The target is an acylphosphatase from the Patescibacteria group: MLKHINIKIYGNVQGVGFRQAIKAKADSLNITGYTRNIPNGSVYVESEGEEGNLNKLVEWCNDGPETAEVDSVKVEDGQIKEFDDFKAL

The starting binder is a 124-residue nanobody: QVQLQESGGGLVQAGGSLRLSCTVSGRDFRSGPVGWFRQAAGKGREFVAAMYWIVDLKYHTDSVKGRFTISKDSAKNTMYLQMNSLKPEDTAVYYCAHIVNVRGRTEPSGVDNWGQGTQVTVSS

Predicted structure:
């Protein structure tokens, strides 16, 4: 069943390759959506896919790439938007 | 600002079962994990289990894997700890916890608010 979640990642998470790492992970899990930096210093993700794979994406975001320092990961439900691919914006 | 209330503790014989409940309220409590810590007499608080509300991502400490199961009822804003095959070593005050720092989710320092605790006593 297709599910949509929004993920907000806080910490030292911008300028460390996080968005490209998220895209690589999302592609490997057949997750569509996008990721972008937010002016407050956080990284934002909208992601759609199979629930088990979304769980894996959230688990991975708790650690992030080696260059990042993740402090918190917040998750919210969202409406299905039917993204075609995953983009790092 | 997240508030937590535990219930369900009590006295039980070894091998028995209990289910703890934690009702959660406050602003944005669903966006991060809630979990359980326990404190035996004379010891610090130790991590037991946690899970997220929105995704089915669960963690259990090794000593309770296979015996304890964390679960949720989102309609009731309640998280449960089902404790089976209880041992005297499980005797402790059990605390519900709102976890805010994911690098420290198994440490008390990663928690920003606690419940008041519920006593679990396992007799031999």

The site combines a helical face of the target, from Glu51 to Asp63, with strand residues Lys3, Ile5 and Glu69 through Asp77. Numbering runs sequentially along each chain, with no antibody scheme, and every substitution is in the binder. All structures and outcomes here are computed from models of the interface, not measured.

## Mutant 1: Val55 to Thr

Val55 to Thr, in CDR2, may render the binder less potent at binding than the starting design. Valine rests against target Ile5 and Val58, while threonine only grazes target Asn55 and Val75, and binder Asp56 loses its backbone hydrogen bond. The two side chains are similar in shape, so the hydroxyl probably suits this nonpolar patch poorly.

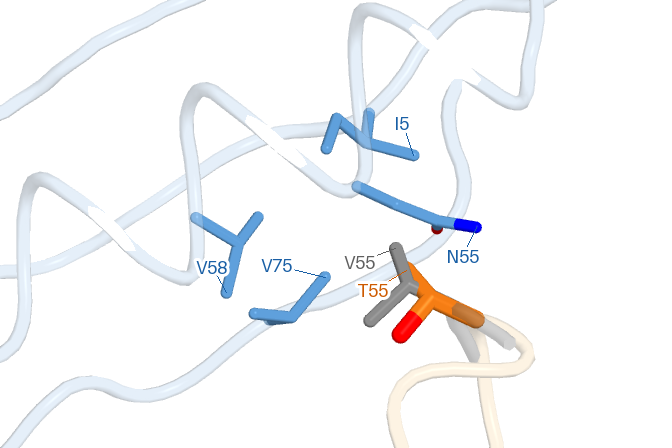
Val55 (gray) to Thr (orange), with target Ile5, Asn55, Val58 and Val75 in blue. Here and below, any dashes link polar atoms that lie close in one sampled model; the description keeps to bonds found in a majority of the models.

## Mutant 2: Arg30 to Ser

The Arg30 to Ser mutant is predicted to perform on par with the starting design, which remains the current lead. Either residue at this CDR1 position merely brushes target Val75. A few CDR3 contacts disappear without evident cost.

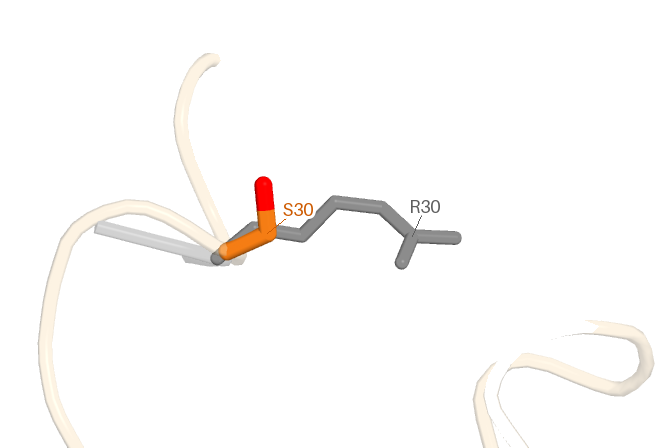
Arg30 to Ser, with no target residue near enough to draw.

## Mutant 3: Ile54 to Arg

Under Ile54 to Arg, predicted affinity goes down. In CDR2, isoleucine lies across target Val75, Glu76 and Asp77, with a backbone hydrogen bond to target Lys3. Arginine keeps all this, adding salt bridges to both acids and a hydrogen bond to the Val75 backbone. The contacts do not explain the loss, though stripping water from the charges may cost more than pairing them returns.

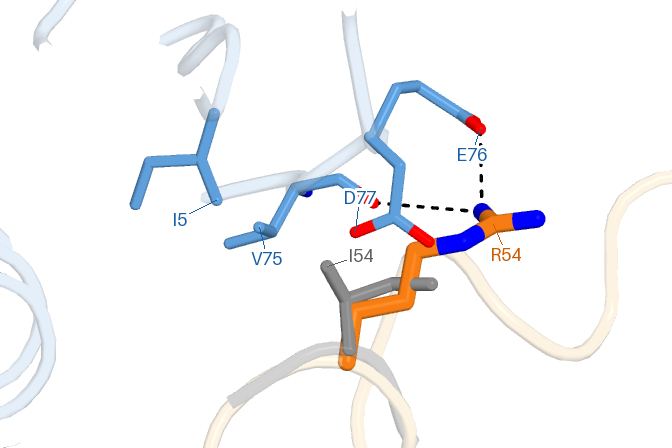
Ile54 to Arg, with target Ile5, Val75, Glu76 and Asp77.

## Mutant 4: Val55 to Gly

The computed affinity of the Val55 to Gly mutant comes out far behind the current lead's. No reliable bound arrangement emerges. Glycine has no side chain to cover target Ile5 and Val58, which suggests that this hydrophobic contact anchors CDR2.

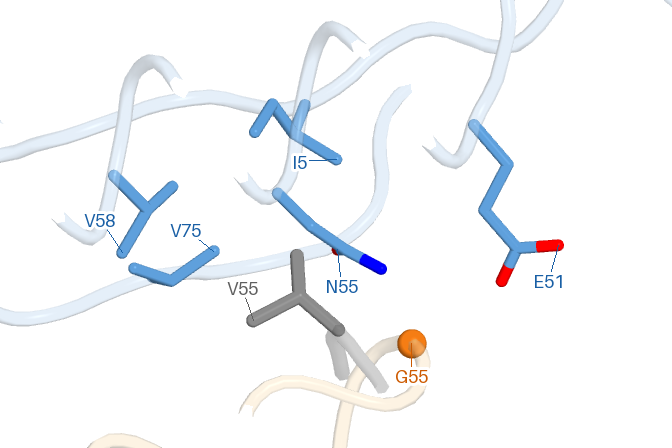
Val55 to Gly, with target Ile5, Glu51, Asn55, Val58 and Val75.

## Mutant 5: Leu57 to Lys

With Leu57 to Lys, the binder is expected to hold the target far less firmly. This CDR2 leucine leans on target Val58 and Glu59 in the helix, whereas the mutant cannot be placed with confidence. Lysine could in principle pair with the glutamate, but leucine's nonpolar bulk seems to matter more.

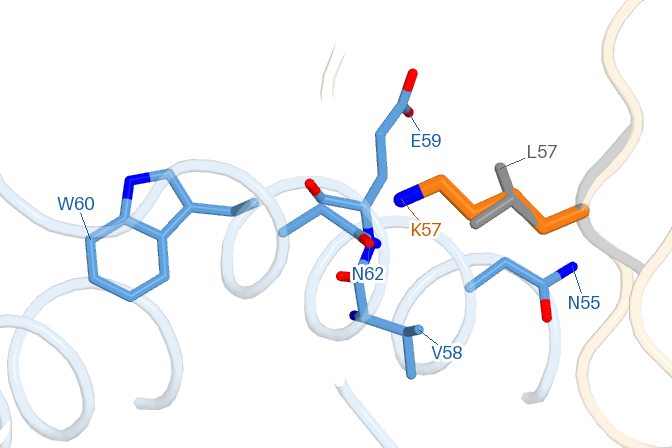
Leu57 to Lys, laid onto the earlier design's pose, with target Asn55, Val58, Glu59, Trp60 and Asn62.

## Mutant 6: Val100 to Gln

Val100 to Gln, in CDR3, may leave the binder about as potent at binding as the current lead. Both residues skim target Asp71 and Ser72, and glutamine also just reaches target Lys74. Binder Arg103 loses its salt bridge to target Asp71. The substitution is not kept.

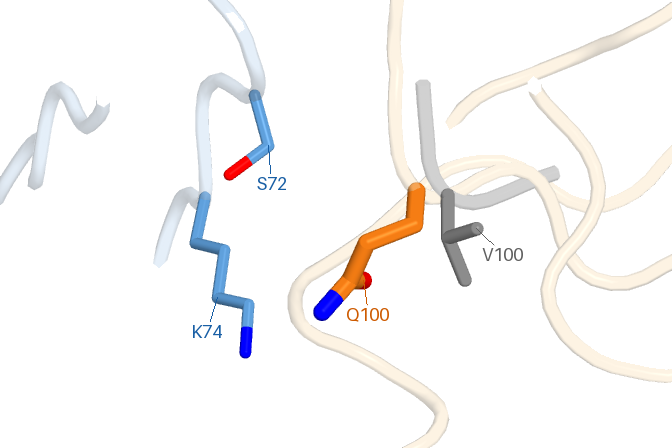
Val100 to Gln, with target Ser72 and Lys74.

## Mutant 7: Val100 to Thr

The Val100 to Thr mutant is predicted to perform better than the current lead, and replaces it. Threonine makes the same faint contact with target Asp71 and Ser72, so the contacts offer no explanation. Unlike glutamine, it adds polarity while keeping valine's branched shape, which may suit the loop.

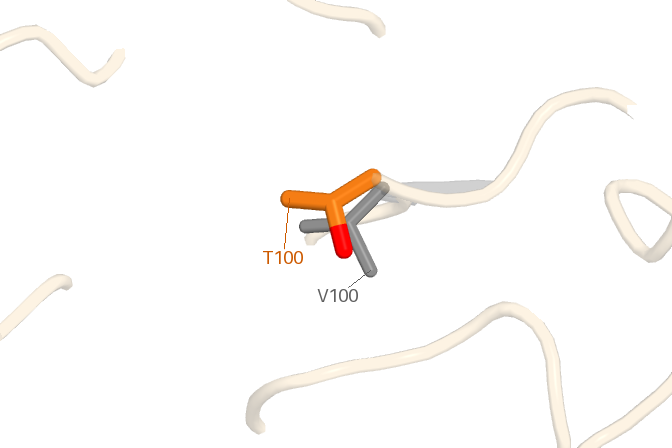
Val100 to Thr, with no target residue within drawing range.

## Mutant 8: Asn101 to Gly

Under Asn101 to Gly, modelled affinity goes down. This CDR3 asparagine only grazes target Asp71, and glycine sits just as lightly by target Asp71 and Ser72. Added flexibility may be the cost, since the next binder residue, Val102, pairs its backbone with the target strand.

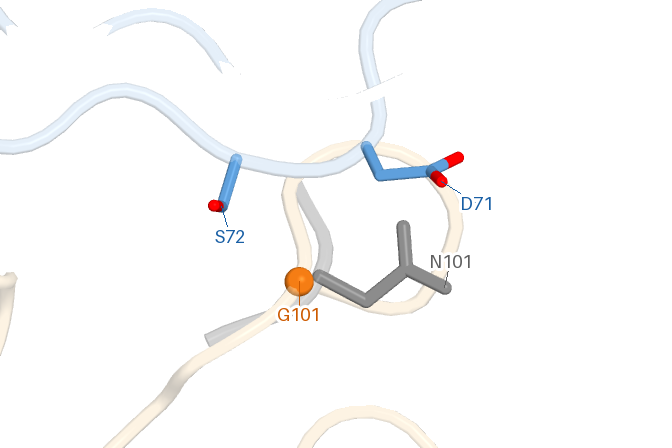
Asn101 to Gly, with target Asp71 and Ser72.

## Mutant 9: Tyr52 to Arg

The predicted affinity of the Tyr52 to Arg mutant comes out ahead of the current lead's. In CDR2, tyrosine hydrogen-bonds to target Asn62 and the Val73 backbone, and rests on target Val75. Arginine keeps only the Val73 bond, but lies against target Val58 and Val73, while binder Val55 and Leu57 settle onto target Asn55. Its flexible stem may let the loop seat more closely. Arg52 is carried forward with Thr100.

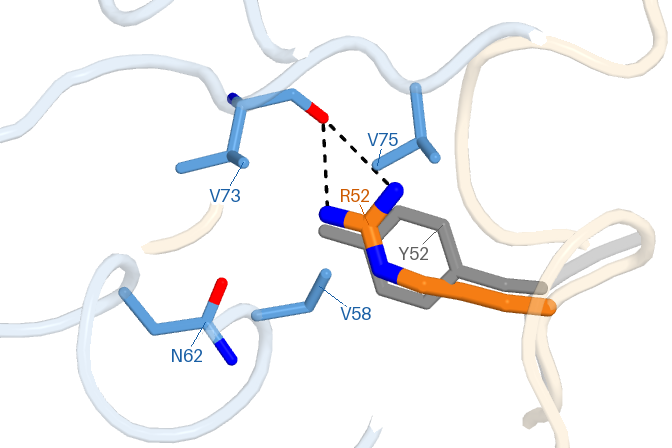
Tyr52 to Arg, with target Val58, Asn62, Val73 and Val75.

## Mutant 10: Ile54 to Tyr

With Ile54 to Tyr, the binder is predicted to hold the target much less firmly. Isoleucine's fit along target Val75 to Asp77 gives way to an uncertain placement of the whole binder. The ring may be a poor match for a surface that suits a compact side chain.

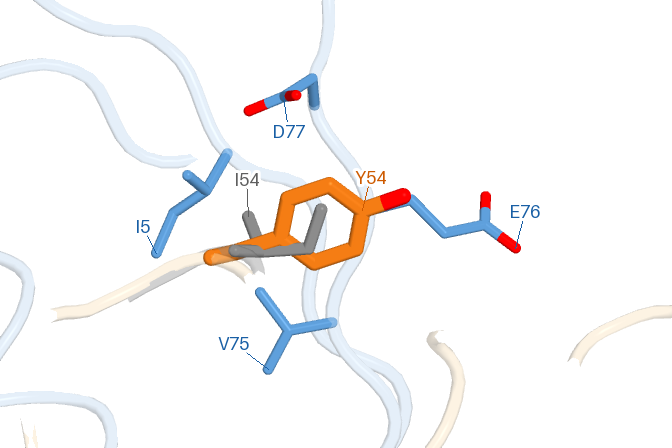
Ile54 to Tyr, laid onto the earlier design's pose, with target Ile5, Val75, Glu76 and Asp77.

## Mutant 11: Ser31 to Leu

Ser31 to Leu may render the binder far less potent at binding than the current lead. This CDR1 serine sits against target Lys74 and forms a backbone-to-backbone hydrogen bond with target Val75. The mutant yields no dependable complex, perhaps because leucine is too bulky to let the backbones meet.

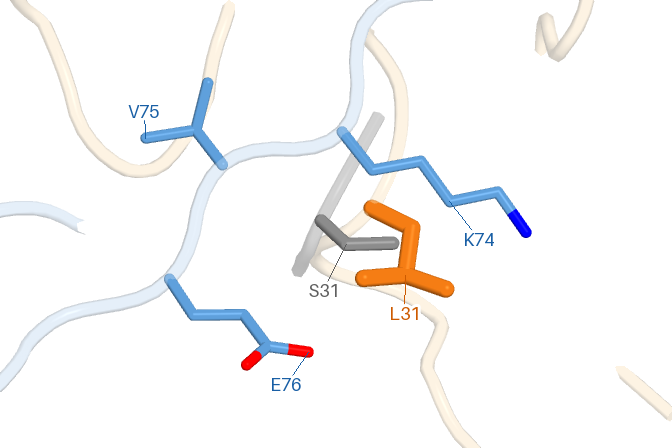
Ser31 to Leu, laid onto the earlier design's pose, with target Lys74, Val75 and Glu76.

## Mutant 12: Tyr59 to Leu

The Tyr59 to Leu mutant is expected to perform on par with the current lead, which stands. Tyrosine, in CDR2, lightly touches target Glu59 and Asn62, and leucine makes no lasting contact. Binder Arg52 and Val55 lose some packing, while binder Arg103 gains a hydrogen bond to the target Val70 backbone.

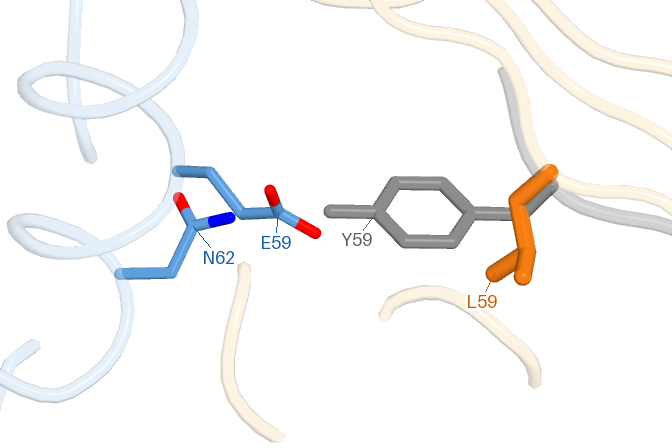
Tyr59 to Leu, with target Glu59 and Asn62.

## Mutant 13: Ile54 to Leu

Under Ile54 to Leu, computed affinity goes down sharply. Although leucine is an isomer of the residue that covers target Val75 to Asp77, no convincing binding mode remains. Taken with arginine and tyrosine, this suggests that the position depends on isoleucine's particular shape, branched next to the backbone.

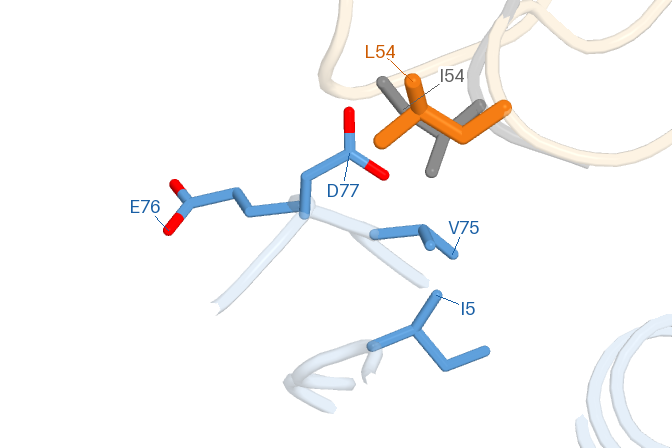
Ile54 to Leu, laid onto the earlier design's pose, with target Ile5, Val75, Glu76 and Asp77.

## Mutant 14: Asp56 to Leu

The modelled affinity of the Asp56 to Leu mutant comes out behind the current lead's. A backbone hydrogen bond to target Asn55 fades to a glancing contact, and binder Val55 stops packing on that residue. New hydrogen bonds from binder Tyr59 and Arg103 do not compensate. Aspartate may help hold this part of CDR2 in shape.

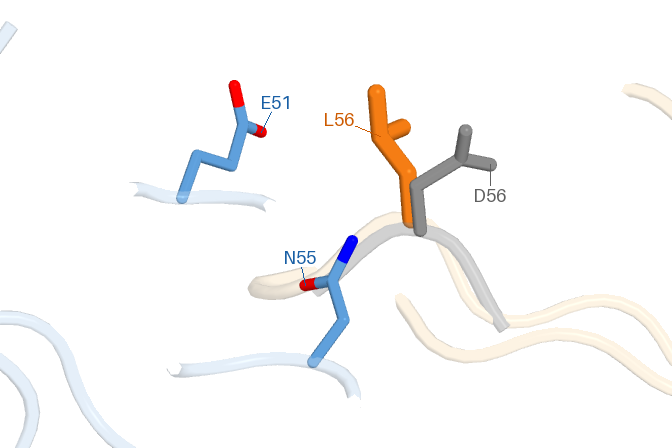
Asp56 to Leu, with target Glu51 and Asn55.

## Mutant 15: Val102 to Ile

With Val102 to Ile, the binder is predicted to hold the target about as firmly. Valine nestles among target Asn62, Val70, Ser72 and Val73 and pairs its backbone with target Asp71, whereas isoleucine only brushes Asn62. The contacts leave the even outcome unexplained. Valine stays.

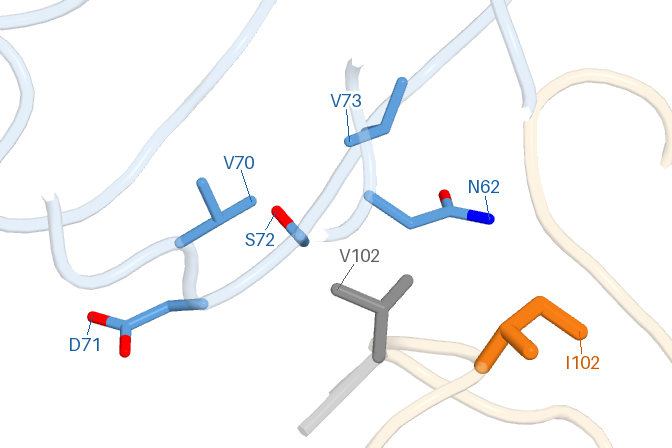
Val102 to Ile, with target Asn62, Val70, Asp71, Ser72 and Val73.

## Mutant 16: Gly32 to Tyr

Gly32 to Tyr, in CDR1, may render the binder far more potent at binding than the current lead. Glycine has no persistent contact, while tyrosine lies against target Val73 and Lys74. Binder Asp28 gains packing and a salt bridge with that lysine, and binder Ser31 adds a hydrogen bond to the target Val75 backbone, though binder Arg52 and Arg103 shed some packing. The ring probably fills unused space and steadies CDR1 along the strand. Tyr32 joins the current lead.

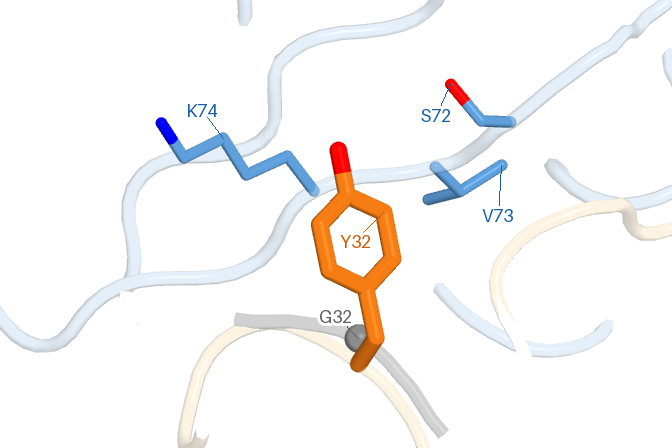
Gly32 to Tyr, with target Ser72, Val73 and Lys74.

## Mutant 17: Leu57 to Ser

The Leu57 to Ser mutant is predicted to perform far worse than the current lead. Leucine covers target Asn55, Val58 and Glu59. Serine only grazes target Asp84, outside the site, which suggests a shifted binder, and binder Ile54 no longer packs against target Glu76. As with lysine, losing hydrophobic contact with the helix is the likely cause.

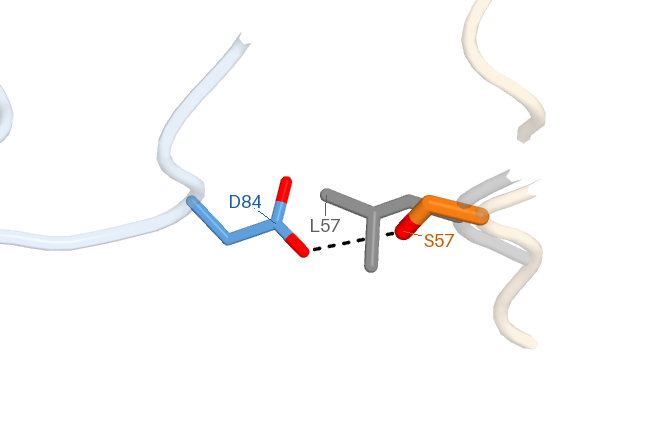
Leu57 to Ser, with the old binder laid onto the new pose and target Asp84 drawn.

## Mutant 18: Tyr59 to Leu

Under Tyr59 to Leu, now with binder Tyr32 present, expected affinity holds steady. A faint contact with target Asn62 disappears and nothing replaces it, again suggesting a peripheral position. The current lead is unchanged.

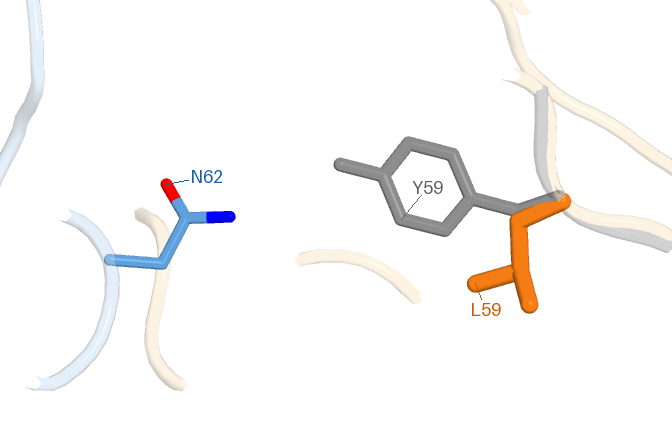
Tyr59 to Leu, with target Asn62.

## Mutant 19: Val55 to Trp

The computed affinity of the Val55 to Trp mutant comes out far behind the current lead's. Tryptophan keeps valine's contacts with target Ile5, Asn55 and Val58 and adds target Glu51 and Leu54. However, binder Asp56 loses its hydrogen bond to target Asn55, and binder Ser31 and Arg52 switch partners. Despite a new salt bridge from binder Arg105 to target Glu59, the large ring appears to push the interface out of its better fit.

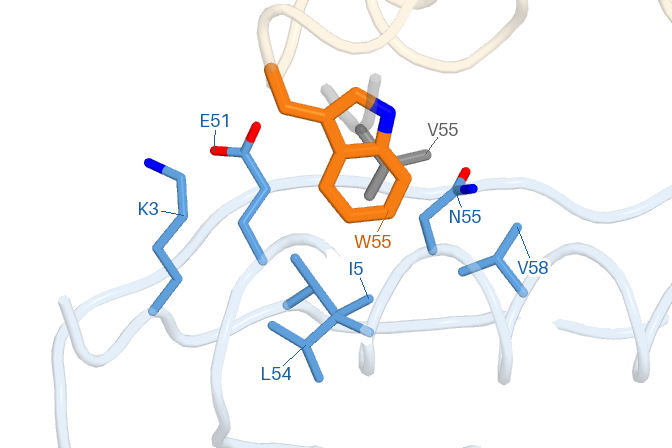
Val55 to Trp, with target Lys3, Ile5, Glu51, Leu54, Asn55 and Val58.

## The final design

The best design carries Gly32 to Tyr, Tyr52 to Arg and Val100 to Thr. It is predicted to bind far better than the start, through a confidently modelled interface.

Its sequence is: QVQLQESGGGLVQAGGSLRLSCTVSGRDFRSYPVGWFRQAAGKGREFVAAMRWIVDLKYHTDSVKGRFTISKDSAKNTMYLQMNSLKPEDTAVYYCAHITNVRGRTEPSGVDNWGQGTQVTVSS

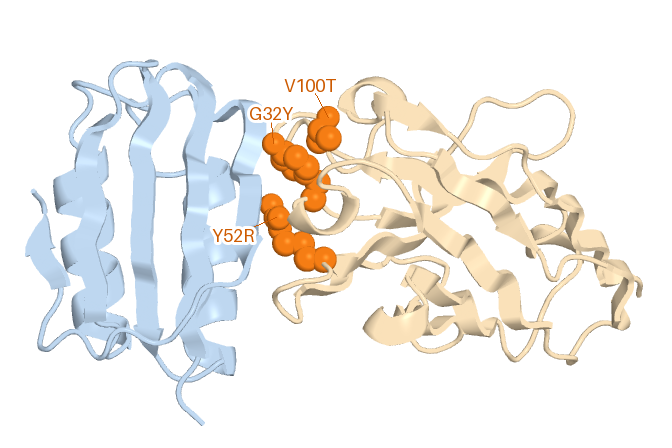
The whole final complex, with the target pale blue, the binder pale orange and the side chains that differ from the start as orange spheres.

## What this target wants

The predictions favor a closely fitted hydrophobic CDR2: Ile54 across target Val75 to Asp77, Val55 on target Ile5 and Val58, and Leu57 on the helix. Every replacement tried at these positions is predicted to weaken binding, even those that add contacts. Beside them, the models prefer Arg52 reaching the target Val73 backbone and Asp56 bonding through its own backbone to target Asn55.

In CDR1, they favor a small Ser31 paired with target Val75, an aromatic Tyr32 over target Val73 and Lys74, and Asp28 beside that lysine. In CDR3, they prefer Thr100 and Asn101, while Val102 and Arg103 engage target Val70 and Asp71. Binder positions 30, 59 and 102 tolerate the substitutions tried.

The predictions argue against reshaping binder position 54, against polarity or a large change of size at 55, against polar or charged residues at 57, and against leucine at 31 or 56 and glycine at 101.